Mutations in a minibinder against a MoaD/ThiS family protein

The binder covered a mixed surface on a MoaD/ThiS family protein from Chloroflexota: hydrophobic side chains on the strands, bordered by a threonine-bearing loop, an asparagine-rich stretch and the C-terminal tail. All structures and effects described here were computed rather than measured.

Target sequence: MPLITVQFYTLWRQYLGVDQVSIEAESLEDALNQIDQRYGAVLKAKLQARGVKVDGKMHDFSMVLLNNTNVRNLKADTLKEGDALRFFPPVMGG

Starting binder, 86 residues: DSVEEAMILEDMVEALAALGGLSSSEAKKLLKLVASGDKDAVKSKFESILKSVDDEDNKKEVKRLIDKILKRVDDVDLDAFLKFVQ

Modelled complex:
């Protein structure tokens, strides 16, 4: 299984207390689900405490890049050893 | 809260840098350029980044993010932002 680095940016770093983690994942979908399982509830709790209601999985209310490309624009579900999966707050929303 | 506004602006600039393929050193320089308040230099650098992006979907996202950053820069306390990004 590819070993990838998951990076969290500014607000997400603060809310989670984590800058990055390394995970093994079979696919992009697997990686996204693993991150939601580890951090989704904590992030939702932090947002709810600030009066922000969010629905869905962590990647549904984040801007997520695989390397330099928004995952919404990817057609393949493939990961490679050493890929970076980057989570930002939804900077394009709003 | 000026701290949260600074963090949102930092996230926007970091996302722009990532979409543009900038290194972490280049992203740090971009943050400081935004904090400088030199709008002409910022616009010029953002256009250079936009031109460097070949993927059409990424280019559209970079365009939208540039617009959002430039609008937010007008509203954010740049002195506070500069202290935050240092």
């Amino acid at each position: 299984m590819p070993l990838i680095t998951v990076q969290f940016y500014t607000l997400w770093r603060q809310y989670l207390g984590v800058d990055q983690v390394s995970i093994e994942a079979e696919s992009l979908e697997d990686a996204l689900n693993q991150i939601d399982q580890r951090y989704g509830a904590v992030l939702k709790a932090k947002l709810q405490a600030r009066g922000v209601k969010v629905d869905g999985k962590m990647h549904d209310f984040s801007m997520v890049l695989l390397n330099n490309t928004n995952v919404r624009n990817l057609k393949a579900d493939t990961l490679k050893e050493g890929d970076a999966l980057r989570f930002f707050p939804p900077v394009m929303g709003g | 809260d000026s701290v949260e506004e600074a963090m949102i602006l930092e996230d926007m600039v970091e996302a722009l840098a990532a979409l543009g393929g900038l290194s972490s050193s280049e992203a740090k320089k971009l943050l400081k350029l935004v904090a400088s308040g030199d709008k002409d230099a910022v616009k010029s650098k953002f256009e250079s980044i936009l031109k460097s992006v070949d993927d059409e979907d990424n280019k559209k996202e970079v365009k939208r993010l540039i617009d959002k950053i430039l609008k937010r820069v007008d509203d954010v306390d740049l002195d506070a932002f500069l202290k935050f990004v240092q």

In the starting model, binder helix 1 lay across the target's strands, while helix 4 met the asparagines and the tail. Each variant was built from and compared with the parent sequence, meaning the best design up to that point. All mutations were in the binder.

1. A18→S + N58→T changed two residues that hydrogen-bonded to target N68, the first through its own backbone. The pair likely made the binder much looser, and no reliable complex was modelled. Threonine may have been too short to replace the asparagine's bond, although the two mutations were not separated.

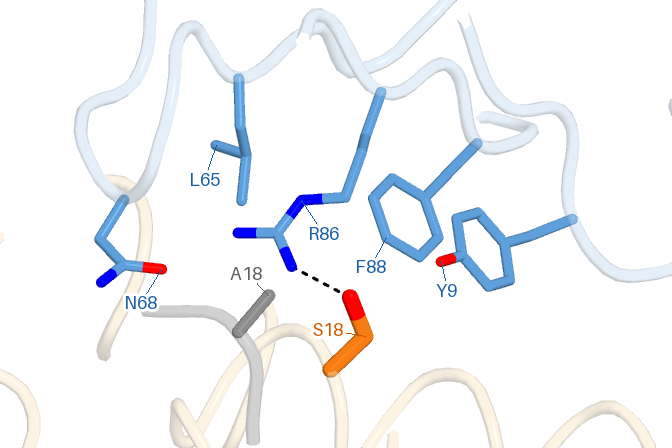
A18→S beside target Y9, L65, N68, R86 and F88, with the old side chain gray, the new one orange and the target's residues blue. Each close-up shows one of several predicted models, with close polar atoms joined by dashes; the text follows the consensus of the predictions, so the two can differ.

2. K32→H + F46→L altered positions in helices 2 and 3 that had no steady contact with the target. Their predicted effect was to strengthen binding. Neither new residue engaged the target, but binder D1 and E4 gained contacts with target R50, and binder D11 with target Y9, while binder F84 left target T10. Any benefit was presumably indirect, perhaps through helix packing. Both mutations entered the parent sequence.

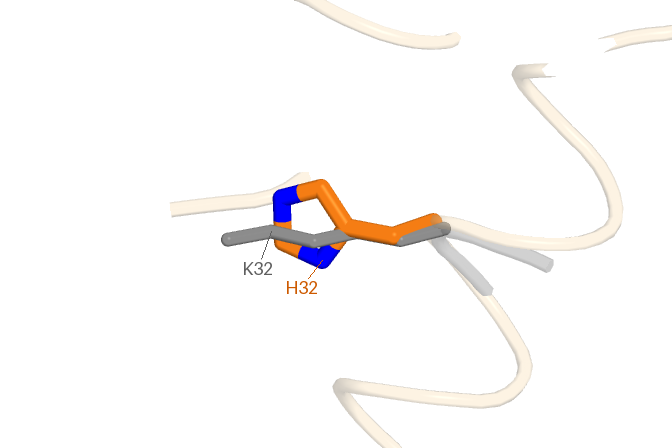
K32→H, with no target residue near enough to draw.

3. E14→M replaced a glutamate resting against target Y9. With this mutation, binding was expected to stay about the same. Methionine kept that contact, suggesting that it depended on the side chain's carbons more than its charge. Two binder contacts with target R50 lapsed, and the parent sequence was retained.

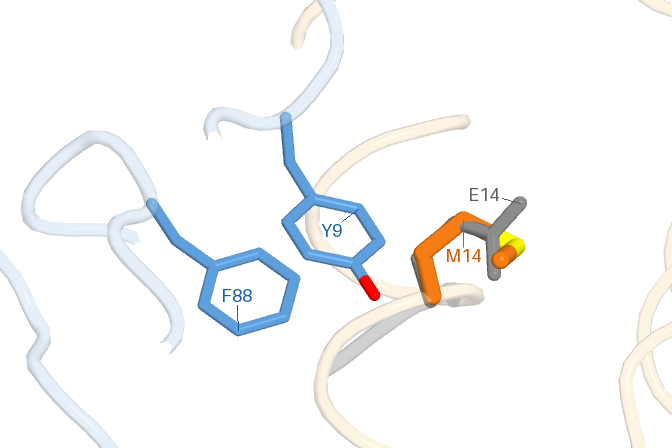
E14→M beside target Y9 and F88.

4. E10→H + D11→E + K68→L changed two residues hydrogen-bonded to target T10 and a lysine lying against target M92. D11 also bonded to the backbone of target T10 and L11. The variant was predicted to bind far more loosely and had no dependable placement. Lengthening the aspartate may have disrupted these closely spaced bonds, but any of the three could have contributed.

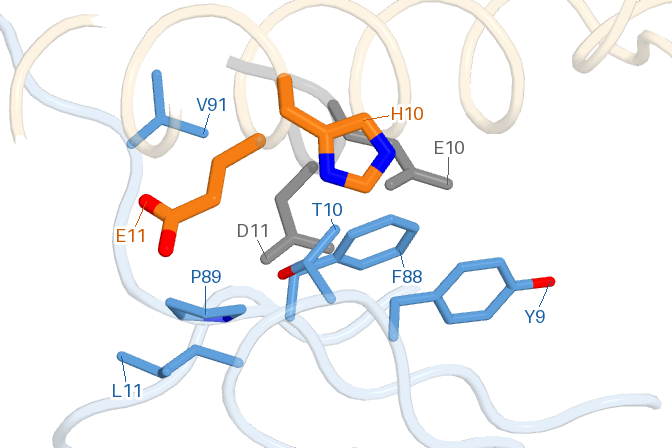
D11→E + E10→H near target Y9, T10, L11 and P89.

5. L19→A shortened a leucine that sat against target M63 and L65. The computed effect was to weaken binding greatly, leaving no convincing complex. Alanine probably could not reach across this hydrophobic patch.

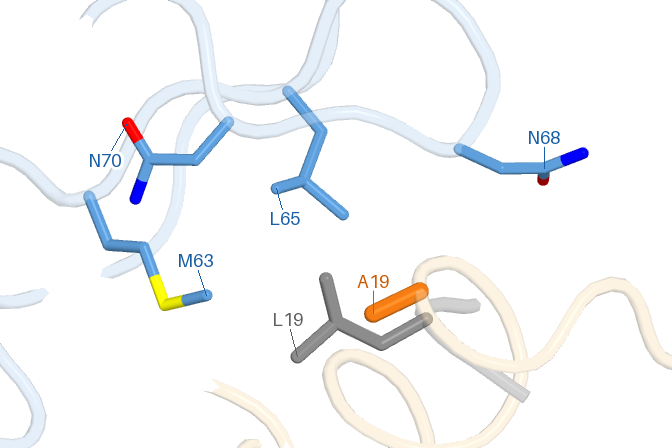
L19→A near target M63, L65, N68 and N70.

6. E4→D + M12→W changed a glutamate that bonded to target Y15 and R50 and a methionine touching target V91. With both introduced, modelled binding weakened sharply. Aspartate kept the salt bridge to R50 and tryptophan still met V91, but hydrogen bonds to target Y15, T10 and N70 disappeared, as did the contact of binder L19 with target M63. The bulky ring may have shifted the helices, though the shorter acid could also have mattered.

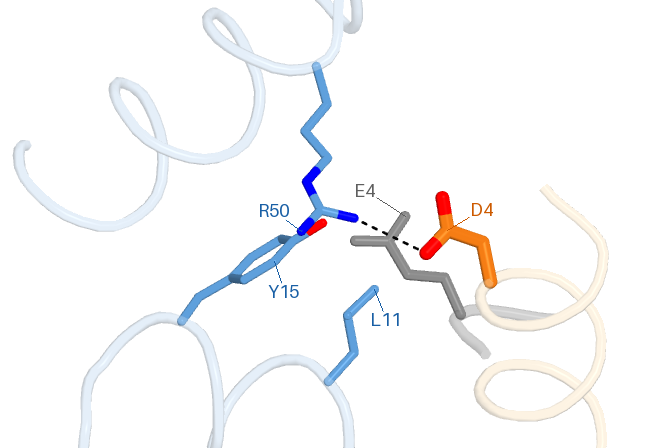
E4→D near target L11, Y15 and R50.

7. E61→P replaced a helix 4 glutamate that hydrogen-bonded to target N70 and N73 and touched target M92. It likely made the binder far looser, and no trustworthy pose emerged. Proline cannot form those side-chain bonds and also tends to distort a helix, so either effect could have been responsible.

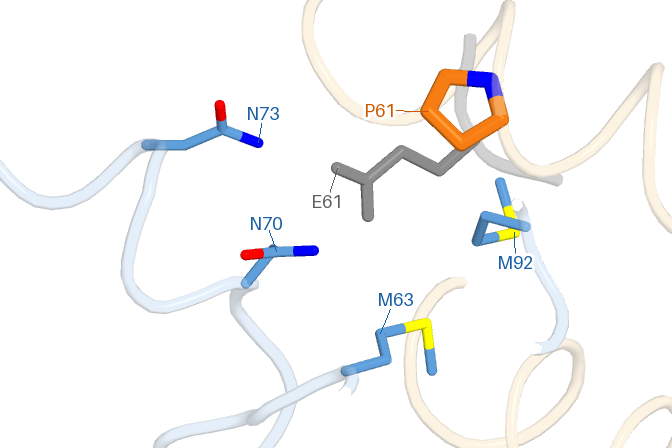
E61→P near target M63, N70, N73 and M92.

8. E4→D + A15→G shortened the glutamate paired with target R50 and removed a methyl group facing target M63 and F88. The predicted effect was a large loss of binding, with no settled placement. Glycine may have left a gap and loosened helix 1, but E4→D, common to this variant and variant 6, could not be excluded.

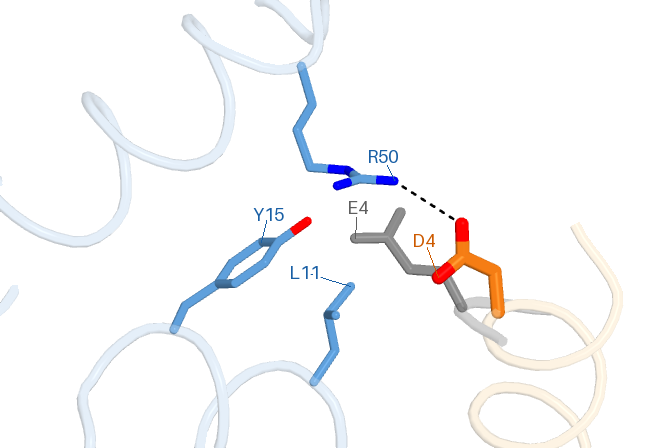
E4→D beside target L11, Y15 and R50.

9. E61→L + R64→M exchanged the glutamate bonded to target N70 and N73 and an arginine bonded to the backbone of target M92. With the pair, binding was expected to weaken greatly, and the complex could not be modelled reliably. Both replacements suit a helix, so the loss of polar bonds was the more plausible cause.

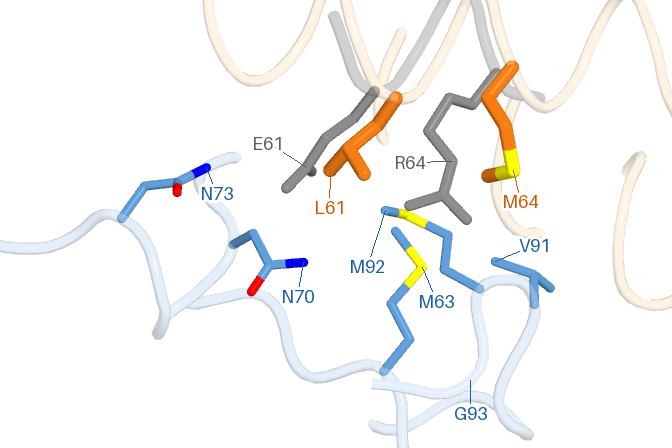
E61→L + R64→M near target N70, N73, M92 and G93.

10. A15→V enlarged the alanine facing target M63 and F88. It likely made the binder tighter. Valine kept both contacts, and binder D11 and E14 now also met F88, while binder D1 and E4 lost some peripheral contacts. Two added methyl groups probably filled the hydrophobic center more completely. The mutation was carried forward.

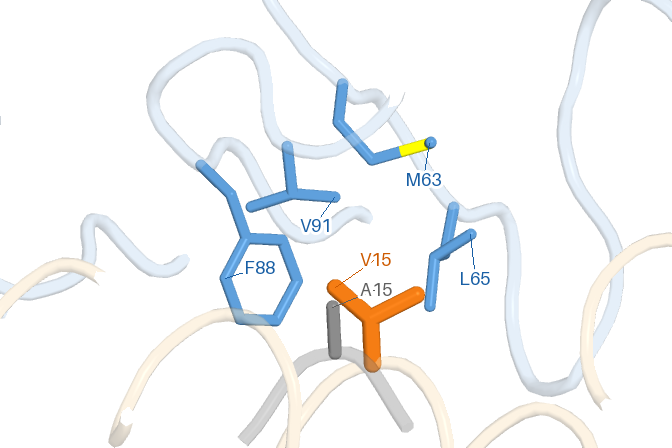
A15→V among target M63, L65, F88 and V91.

11. I8→Q changed a helix 1 residue with no consistent target contact. Its predicted effect was to leave binding about as it was. Glutamine made no steady contact either, which probably explained the tolerance. The parent sequence kept isoleucine.

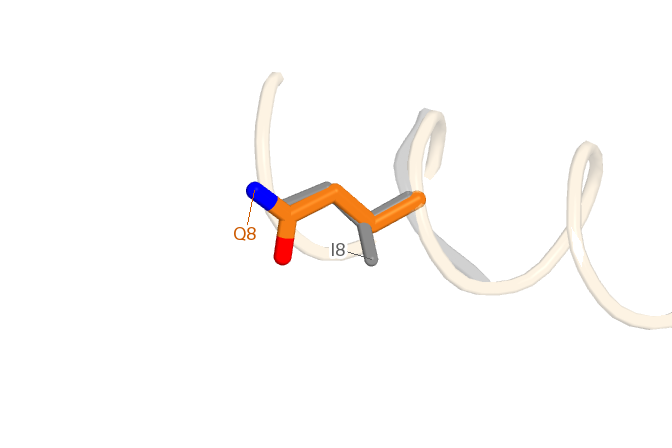
I8→Q, with no target residue close enough to show.

12. D11→Q replaced the aspartate that hydrogen-bonded to target T10 and lay against target F88 and P89. With it, computed binding weakened greatly. Glutamine kept the T10 bond and added one to the P89 backbone, but lost F88. Binder E4, M7 and E14 also lost contacts, although binder L19 gained one with target L65. The extra methylene may have pushed helix 1 out of position.

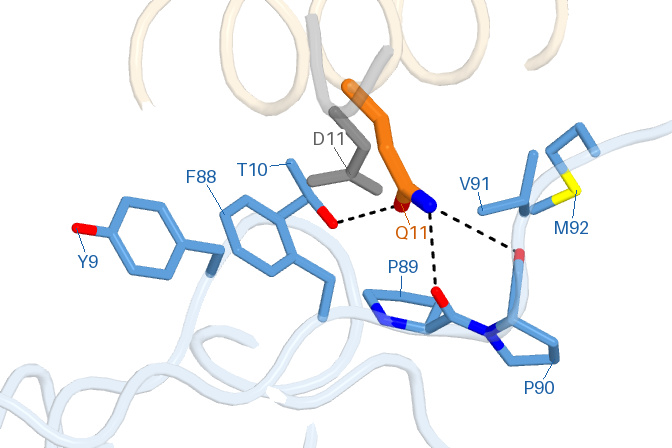
D11→Q near target T10, F88, P89 and P90.

13. M7→T + D11→F + N58→H altered a methionine against target T10 and L11, the aspartate bonded to T10, and the asparagine bonded to the backbone of target N68. The variant likely bound far more loosely and yielded no credible pose. A large ring unable to hydrogen-bond seemed ill-suited to binder position 11, though its effect was not isolated.

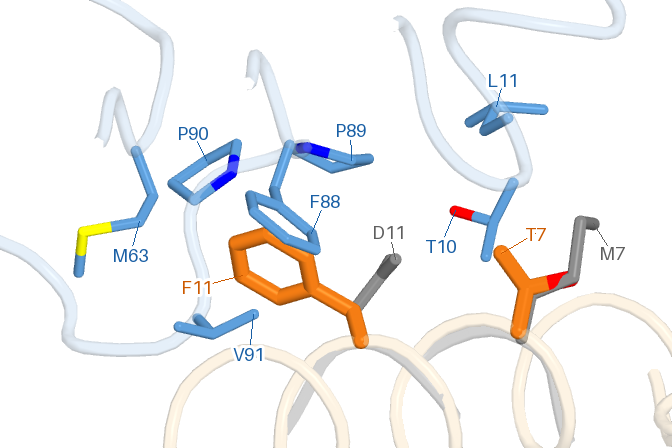
D11→F + M7→T, laid onto the earlier design's pose, near target T10, L11, F88 and P89.

14. M7→L + L19→I changed the methionine against target T10 and L11 and a leucine that, in this parent sequence, only grazed target L65 and the N68–N70 loop. The modelled effect was to weaken binding markedly. The new leucine met L11 but not T10, and isoleucine touched L65. Elsewhere, binder D11 left target F88 and binder E61 left target M92. These modest shifts did not explain so large an effect.

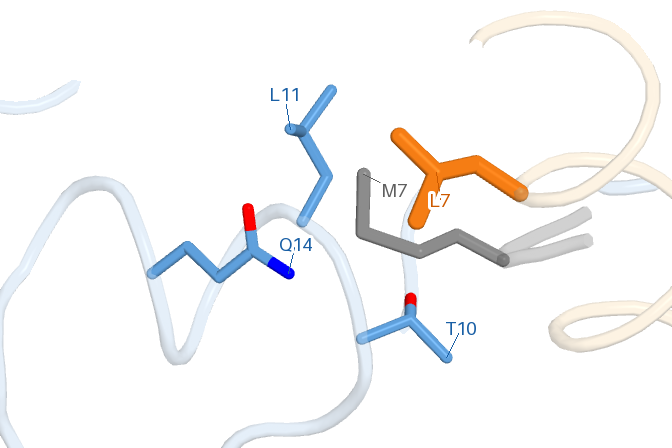
M7→L near target T10, L11 and Q14.

15. E4→D + M7→Q + A18→H changed the residues at target R50, at T10 and L11, and at N68, respectively. With all three, binding was predicted to weaken greatly. Aspartate lost the salt bridge, glutamine merely brushed the target, and histidine lay against target L65 and R86 without the N68 bond. Binder E14 also left target Y9. Helix 1 had apparently lost its hold at several points.

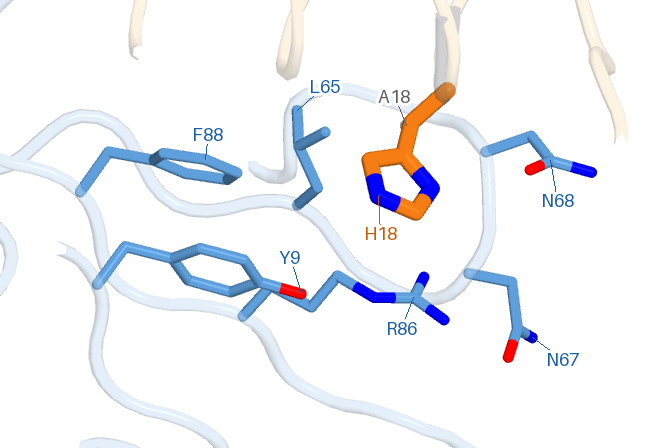
A18→H near target L65, N67, N68 and R86.

16. M7→Y + E14→I + V15→Y replaced residues touching target T10 and L11, Y9 and F88, and M63 and F88, respectively. The combination likely made the binder much looser, with no reliable arrangement on the target. Tyrosine may have overfilled the space that suited valine, although the other two mutations could have contributed.

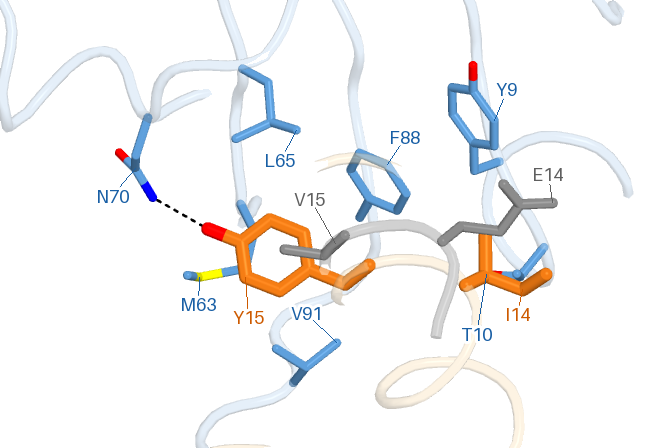
V15→Y + E14→I near target Y9, M63, L65 and F88.

17. N58→E + K68→Y changed the asparagine bonded to the backbone of target N68 and the lysine against target M92. The predicted effect was to weaken binding severely. Glutamate bonded to target T69 instead, tyrosine stayed on M92, and helix 1 gained some contacts while losing others. Unlike asparagine, a charged glutamate cannot donate a hydrogen bond, which may have cost the N68 contact. The tyrosine's share remained unknown.

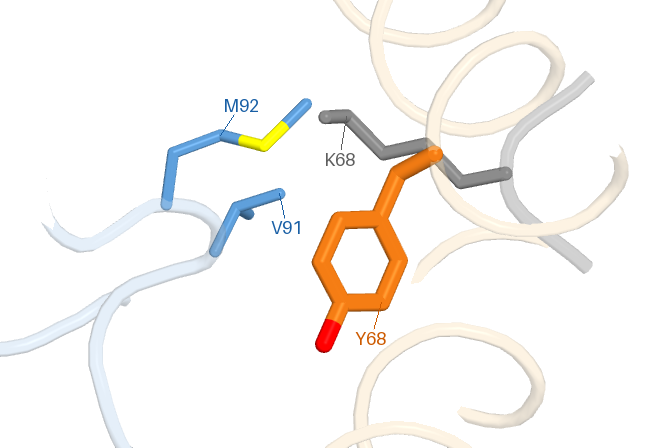
K68→Y beside target V91 and M92.

18. D1→S + D11→N + M12→Q changed a terminal residue without steady contacts, the aspartate bonded to target T10, and the methionine against target V91. With these mutations, binding was expected to improve. Serine stayed clear of the target. Asparagine kept the T10 bond and added bonds to the backbone of target P89 and P90, while glutamine bonded to that of M92. Binder I8 also reached M92, and the salt bridge to target R50 was among the contacts lost. The amides probably satisfied exposed backbone groups on the tail, with asparagine keeping the length of aspartate. None was tested alone, and all three were adopted.

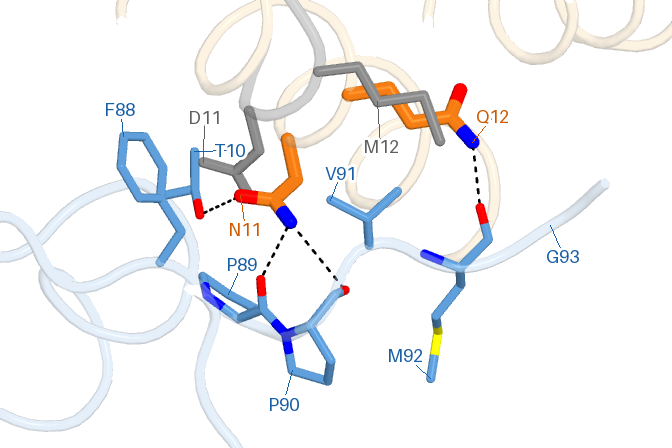
D11→N + M12→Q near target T10, P89, P90, V91 and M92.

Variant 18 was the best design overall. It carried D1→S + D11→N + M12→Q + A15→V + K32→H + F46→L, had a confidently modelled interface, and was predicted to bind far better than the starting binder.

Final sequence: SSVEEAMILENQVEVLAALGGLSSSEAKKLLHLVASGDKDAVKSKLESILKSVDDEDNKKEVKRLIDKILKRVDDVDLDAFLKFVQ

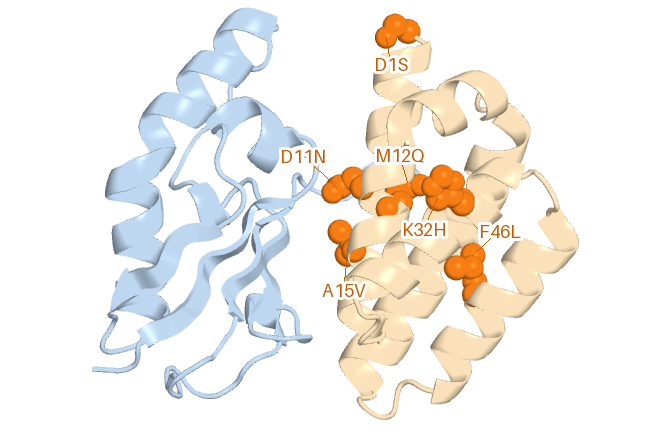
The final complex, with the target pale blue, the binder pale orange and the side chains that differ from the start as orange spheres.

For this target, the predictions favored a snug hydrophobic center flanked by hydrogen bonds. At the center, they preferred valine at binder position 15, against target M63, F88 and V91, and leucine at position 19, against target L65. On one flank, they favored a short polar side chain at binder position 11, bonded to target T10. The best combination was asparagine there with glutamine at position 12, both reaching the backbone of the tail. On the other flank, they favored keeping binder A18 and N58 at target N68, and binder E61 at target N70 and N73. Binder M7 against target L11 and binder K68 along the tail also persisted, although their replacements were only tested in combination. Binder positions 8 and 14 each tolerated a substitution, and the final design did without the salt bridge to target R50.

The predictions argued most directly against lengthening binder position 11, trimming position 19 to alanine, or placing proline at position 61. Less certainly, because other mutations accompanied them, they disfavored glycine at position 15, aromatic rings at positions 11, 12 and 15, and nonpolar replacements for the hydrogen-bonding side chains of helix 4.